The target is a DUF6036 domain-containing protein from a Euryarchaeota archaeon.

Target sequence: MEEDLLNLLKLLREKRVKYAVHDGFAVGYYSEPRATRDVDLIVLAKDIPRVQKLLPEMYREGERYVLEMTPLYVEIWEASSDHDLLSLKRRKAKRVMIGEEETVVYLLSPEDLIIKKLDRFSYKDRIDIRAILDSVKVNTEYIRRWVVLRRDLMRRWKEVAEDTARIDRERREKGFL

Starting minibinder sequence: GLGIIPFPVPEPGDAEAWMKLVRIVERHLAAAKALPPSPEVEMQIDFAERVLKLFRRKAKENQ

Predicted complex (target, then binder):
């Protein structure tokens, strides 16, 4: 399990396959640590055939590729949108622990993680965005540059920002700050 | 176990950073113990207890 994940990440780096981890793993890194069984990667579309050759057990399921490392579930998604491509360029190298081994993993930036979750905006995504905003400082001007491109993203971003402002105001009024 | 825990690895010698992680896992463990028993909850408790043991060891090693 942990060893399989370590070997995968080492293989991708050794073969110079650019990747970034996103979704739950990355949220856990930037907010409060919590167990995850899902590891979600973004990879350049041009690199997928090479990854498939390196990992014959990888199989396609809908719009994603799956590696089962029971109890871990690794998903690989093609970077397709302009934001996906920029997110890979802006990925962050971070020291993490997998099992008892310290290693470097590439994560989406907190800003790009938020933008990606605004695009999906499930109930769980809203919780994750809140957790990031409560835990790390983000470049809100960068986020705005992306969300203004679509009315639904702009509305979702305003909704999350208003919730944060309301909660902070209530904390100040009750003396929790 | 149930998976992995992604977190910023504290710098060498930073025992207090490891202790902050201990306190976070202690809160998660307490919350899991407050839930109705189930196989899933028991696995969460077992995992949290193993992680807690590791983080406490790391805090001690970095004093």
């Amino acid at each position: 399990m942990e060893e399989d994940l370590l070997n995968l990440l080492k293989l991708l780096r050794e073969k110079r396959v650019k990747y970034a981890v996103h979704d739950g793993f990355a949220v856990g890194y930037y907010s409060e640590p919590r167990a995850t069984r899902d590891v979600d990667l973004i990879v350049l579309a041009k690199d997928i055939p090479r990854v498939q050759k390196l990992l014959p057990e990888m199989y396609r399921e809908g719009e994603r590729y799956v590696l089962e490392m029971t109890p871990l579930y690794v998903e690989i998604w093609e970077a397709s949108s302009d934001h996906d491509l920029l997110s890979l360029k802006r990925r962050k190298a971070k020291r993490v622990m997998i099992g008892e081994e310290e290693t470097v993993v590439y994560l989406l930036s907190p800003e790009d993680l938020i933008i990606k979750k605004l695009d999906r905006f499930s109930y769980k995504d809203r919780i994750d965005i809140r957790a990031i905003l409560d835990s790390v400082k983000v470049n809100t001007e960068y986020i705005r540059r992306w969300v203004v491109l679509r009315r639904d993203l702009m509305r979702r971003w305003k909704e999350v920002a208003e919730d944060t402002a309301r909660i902070d105001r209530e904390r100040r009024e009750k003396g929790f700050l | 176990g149930l998976g992995i825990i992604p977190f910023p690895v504290p710098e060498p010698g930073d025992a207090e950073a490891w202790m902050k992680l201990v306190r976070i896992v202690e809160r998660h463990l307490a919350a899991a113990k407050a839930l109705p028993p189930s196989p899933e909850v028991e696995m969460q408790i077992d995992f949290a207890e193993r992680v807690l043991k590791l983080f406490r060891r790391k805090a001690k090693e970095n004093q």

All structures and binding outcomes here are computed predictions, and none comes from an experiment.

Q: What do P8R and R57N do to the starting design, our first template?

A: Predicted affinity falls. In the template, binder Pro8 rests against target Tyr29, and binder Arg57 forms a salt bridge with target Glu100. The variant has no reliable pose, so lost loop rigidity and lost charge are both only possible causes.

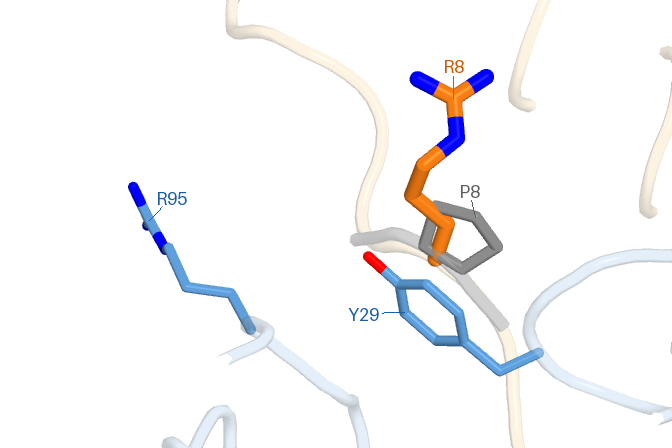
P8R near target Tyr29 and Arg95, with the old side chain gray, the new one orange and target residues blue. Only one of the repeated predictions is pictured each time, with dashes for its possible hydrogen bonds; a bond that most other predictions lack is treated as absent in the text.

Q: How about F7Q with V9A?

A: Computed binding goes down. Binder Phe7 lies against target Pro33 and Met97, and binder Val9 against the target's strand from Arg95 to Met97, plus Glu102. Both mutations give up hydrophobic surface, a plausible cost, though the variant's placement is uncertain.

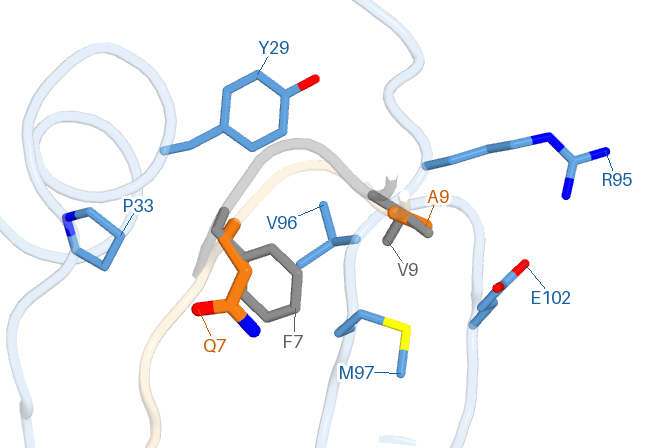
F7Q and V9A among target Tyr29, Pro33, Arg95, Val96, Met97 and Glu102.

Q: What does H28I do in the first helix?

A: Predicted affinity rises sharply, and this becomes the template. Binder His28 hydrogen-bonded to the backbone of target Pro33, whereas Ile28 makes no lasting target contact. Elsewhere, binder Ile4 gains target Met1, Glu2 and Leu5, while some packing on target Glu32, Ala35 and Met97 disappears. The benefit may come indirectly, from reseating the binder.

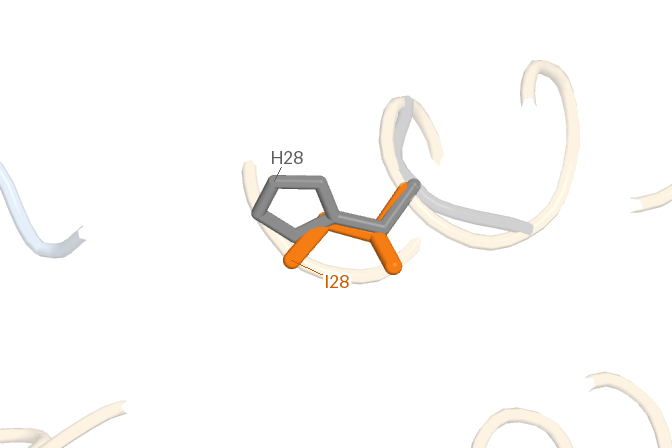
H28I, with the old binder overlaid on the new pose and no target residue near enough to draw.

Q: What follows from L2Q and P8L?

A: The variant underperforms badly in silico and cannot be placed with confidence. In the template, binder Leu2 only grazes target Ala35, Thr36 and Arg37, while binder Pro8 meets target Tyr29. Either a polar glutamine or a loop loosened by losing proline could be responsible.

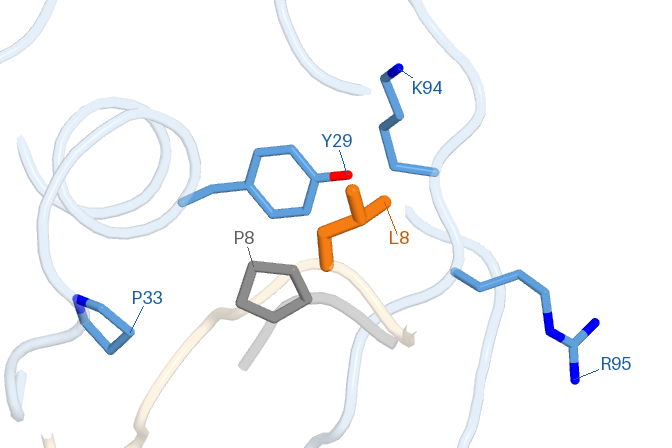
P8L near target Tyr29, Pro33, Lys94 and Arg95.

Q: And L2A alone?

A: Predicted affinity is much lower. Binder Ala2 just brushes target Arg37 and Pro71. Binder Ile4 loses target Met1 and Leu5, and binder Phe7 trades its backbone hydrogen bond with target Met97 for packing. Despite its light contacts, leucine may help position the whole loop.

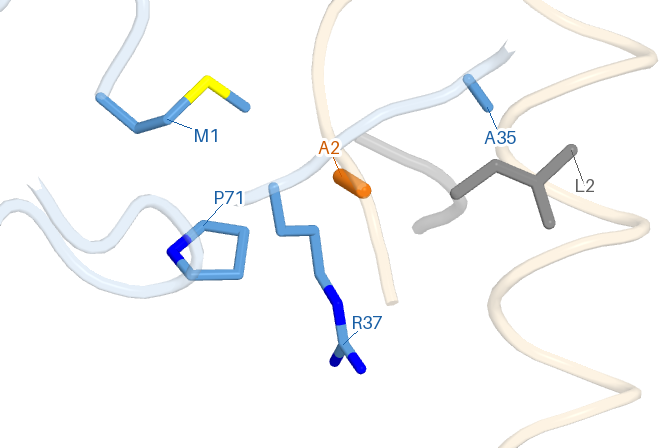
L2A beside target Met1, Ala35, Arg37 and Pro71.

Q: What does V51I do in the second helix?

A: Computed binding is essentially unchanged, and the template stays. Binder Val51 sits against target Gly99, and Ile51 against neighbouring Glu100. The site seems to accept an extra carbon without rewarding it.

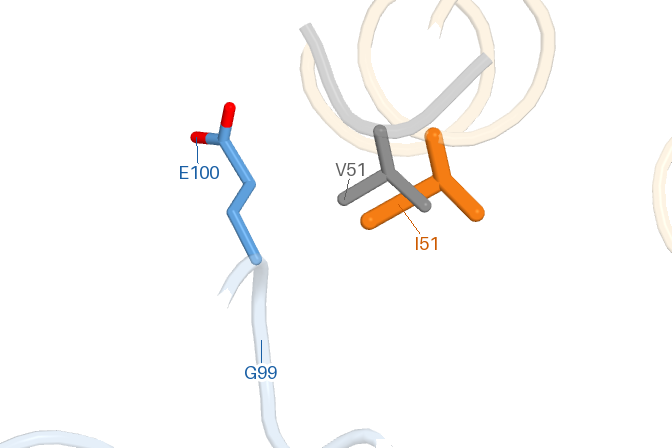
V51I beside target Gly99 and Glu100.

Q: How do E40V and R50M fare?

A: Predicted affinity falls steeply. Binder Glu40 formed a salt bridge with target Arg37, and binder Arg50 with target Glu100. Neither uncharged replacement keeps a steady contact, and binder Arg57 now pairs with Glu100 instead. Charge complementarity probably matters, though we cannot divide the loss between the mutations.

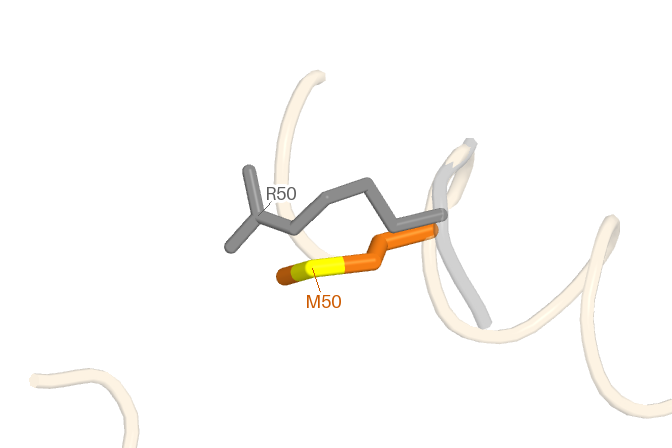
R50M, with the old binder overlaid on the new pose and no target residue within drawing range.

Q: What about I5L, which swaps one isomer for another?

A: It underperforms in silico. Binder Ile5 lies along target Pro33, Arg34 and Ala35, and Leu5 keeps only the last two here. Since the side chains are equal in size, shape is the likely difference.

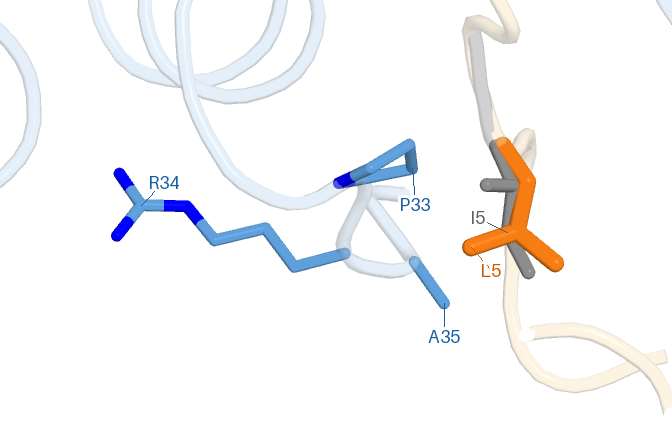
I5L against target Pro33, Arg34 and Ala35.

Q: Where do L2E and I5V take us?

A: Computed binding goes down a long way. Binder Val5 keeps isoleucine's partners, while the binder's new Glu2 lies against target Pro71 and forms no salt bridge with target Arg37. Binder Phe7 and Ile24 both lose target Pro33. A charge at position 2 or the smaller valine may unsettle the loop.

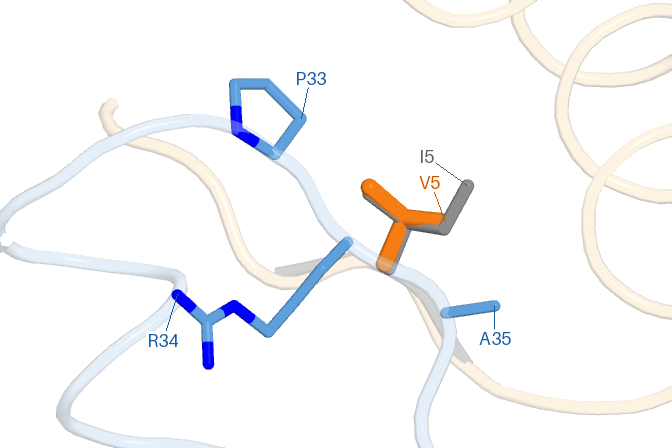
I5V against target Pro33, Arg34 and Ala35.

Q: What happens with I4H and R50A?

A: Predicted affinity is far lower, and no dependable pose emerges. In the template, binder Ile4 nestles among target Met1, Glu2, Leu5, Phe25 and Leu72, its backbone hydrogen-bonded to target Thr36. Polar histidine probably suits this largely hydrophobic patch poorly, but R50A also removes the salt bridge to target Glu100.

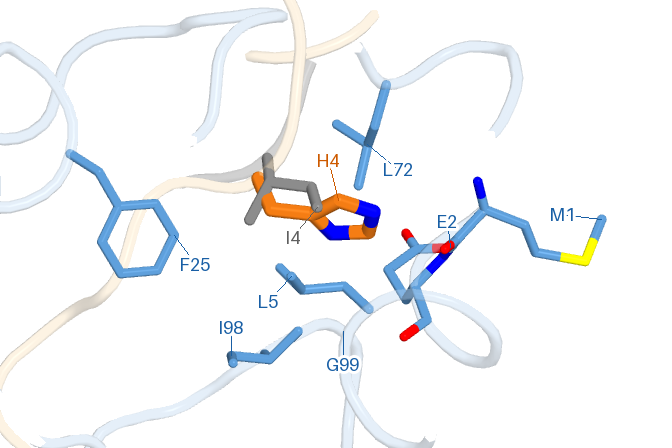
I4H among target Met1, Glu2, Leu5, Phe25 and Leu72.

Q: What do I5R and F55M bring?

A: The pair underperforms heavily in silico, leaving the pose unresolved. Arginine would put a positive charge where binder Ile5 meets target Arg34. Methionine replaces the ring of binder Phe55, which rested on target Met97. Either could weaken the fit.

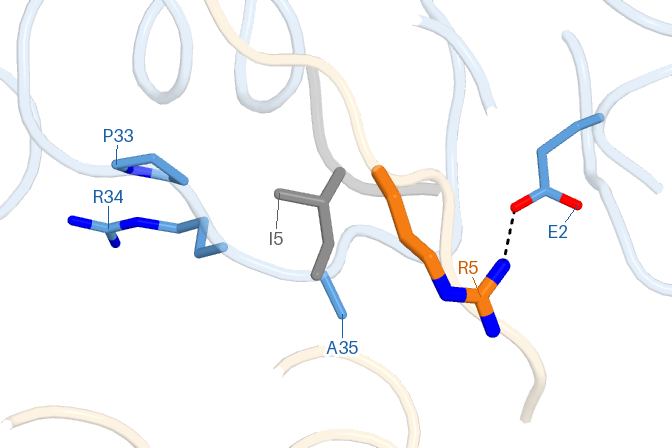
I5R near target Glu2, Pro33, Arg34 and Ala35.

Q: How does I5L do alongside L54H?

A: Predicted affinity falls. Binder Leu5 keeps target Pro33 this time, so losing that contact cannot be a general explanation for leucine. Binder His54 meets target Glu100 as Leu54 did, but binder Arg50 loses its bridge there, and binder Val9 its backbone hydrogen bond to target Arg95. Since I5L alone also lowers predicted affinity, histidine's share is unclear.

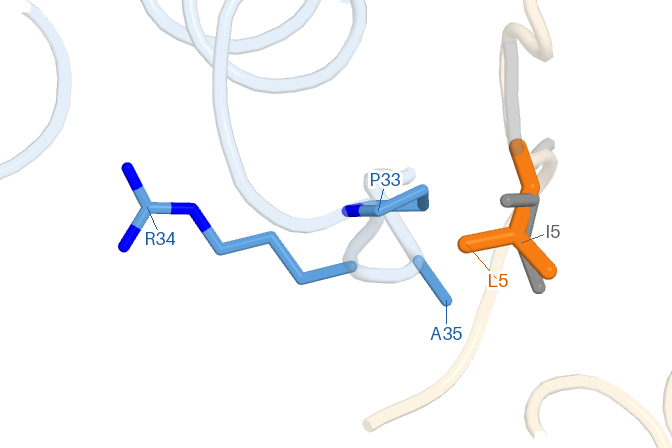
I5L along target Pro33, Arg34 and Ala35.

Q: What is the effect of L2I with F7Y?

A: Computed binding goes down sharply. Binder Ile2, like leucine, touches the target only lightly. Binder Tyr7 keeps phenylalanine's contacts, adds packing on target Met97 and hydrogen-bonds to the backbone of target Gly99. Meanwhile, binder Ile4 loses target Met1, and binder Pro6 loses target Gly28. Those losses may outweigh the gains, though the contacts give no clear answer.

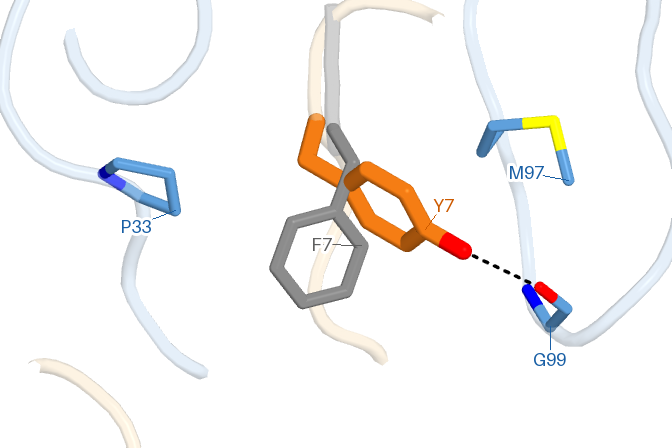
F7Y near target Pro33, Met97 and Gly99.

Q: And F47M with L54F?

A: Predicted affinity is lower. Binder Phe47 packed against target Glu2 and Gly99, whereas Met47 has no persistent partner. Binder Phe54 hardly reaches target Glu100, which leucine contacted. Both sites lose packing, the probable cause.

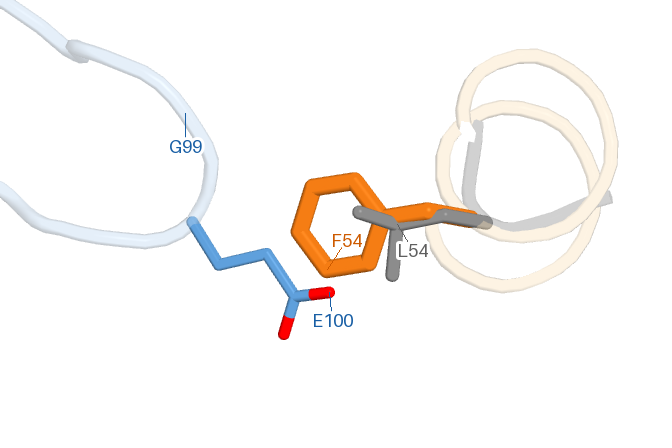
L54F near target Gly99 and Glu100, with the old binder overlaid on the new pose.

Q: What comes of P8D and V51H?

A: Predicted affinity falls substantially. Binder Asp8 keeps the packing on target Tyr29 and adds a hydrogen bond to it, while binder His51 leaves target Gly99 and skims target Glu2. Binder Ile4 loses target Met1 and Glu2, and binder Phe7 its backbone bond to target Met97. The new hydrogen bond apparently cannot offset these shifts.

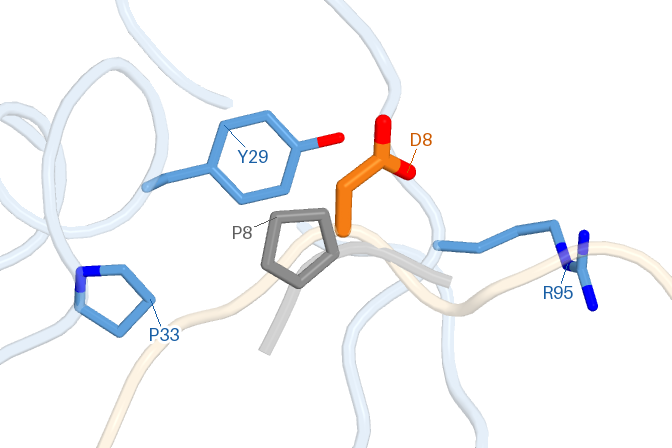
P8D near target Tyr29, Pro33 and Arg95.

Q: How do L21Y and L54A compare with the template?

A: They outperform it in silico, and both are carried forward. Binder Tyr21 lightly touches target Pro33, where leucine had no stable contact. Binder Ala54 still packs on target Glu100, suggesting that bulk is unnecessary there. Binder Lys20 also gains a salt bridge to target Glu32. Neither mutation can claim the credit alone.

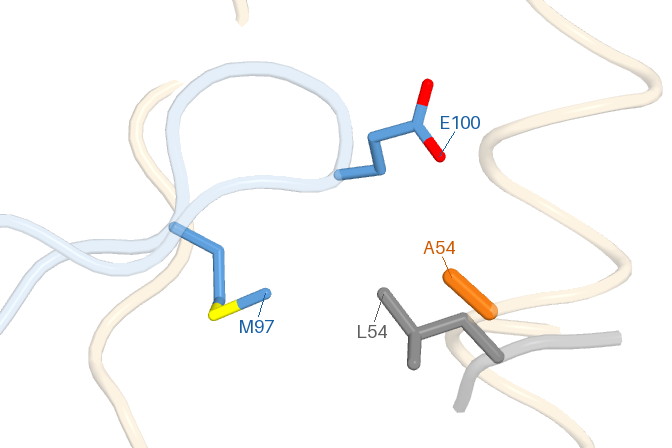
L54A beside target Met97 and Glu100.

Q: What do I28H and A48L do to this template?

A: Computed binding goes up, and both are kept. The restored binder His28 grazes target Pro33, Arg34 and Ala35, while binder position 48 has no steady target contact before or after. Binder Glu40 gains packing on target Pro71, and the Lys20 bridge disappears. These contacts explain little; Leu48 might act within the binder, and the preference at position 28 may depend on its surroundings.

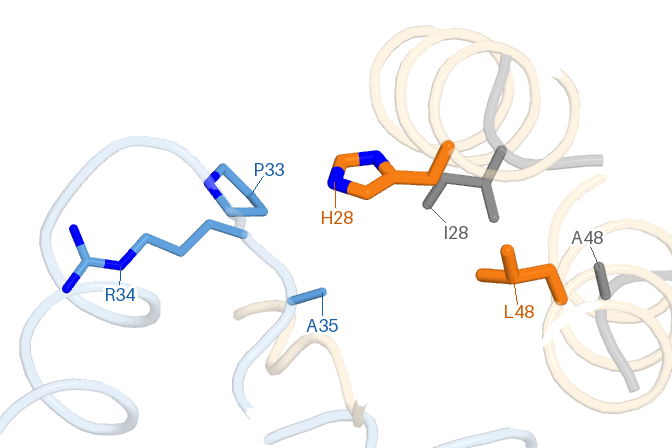
I28H and A48L, shown with target Pro33, Arg34 and Ala35.

That variant is the best overall. It differs from the start by L21Y, A48L and L54A, with much higher predicted affinity and a confidently modelled interface.

Final sequence: GLGIIPFPVPEPGDAEAWMKYVRIVERHLAAAKALPPSPEVEMQIDFLERVLKAFRRKAKENQ

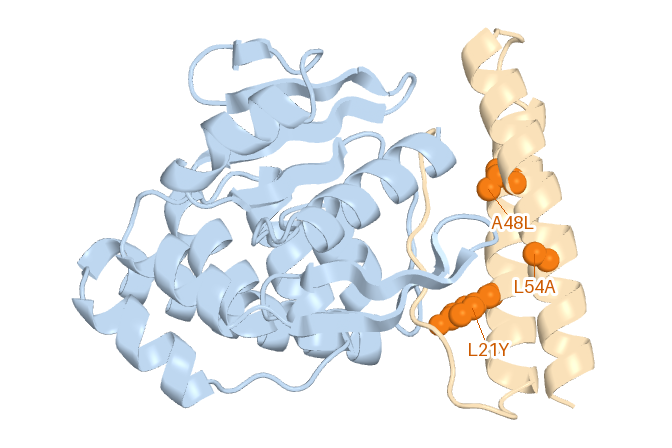
The final complex, with the target pale blue, the binder pale orange and side chains that differ from the start as orange spheres.

The predictions favor a hydrophobic binder loop laid along the target: Leu2 by target Arg37, Ile4 against target Phe25 and Leu72, Ile5 and Phe7 on target Pro33, Pro6 and Pro8 against the helix bearing target Phe25 and Tyr29, and Val9 on the target's strand. Backbone hydrogen bonds to target Thr36, Arg95 and Met97 secure it.

From the binder's helices, they favor aromatic Phe47 near target Gly99, Trp18 and Phe55 on target Met97, and positive Arg50 between target Glu2 and Glu100. Valine or isoleucine suits binder position 51, and alanine suffices at 54 alongside Tyr21. They argue against polar or charged replacements in the loop, shortening Leu2, reshaping Ile5 and removing the charges of Glu40 and Arg50, though much of that evidence comes from paired mutations.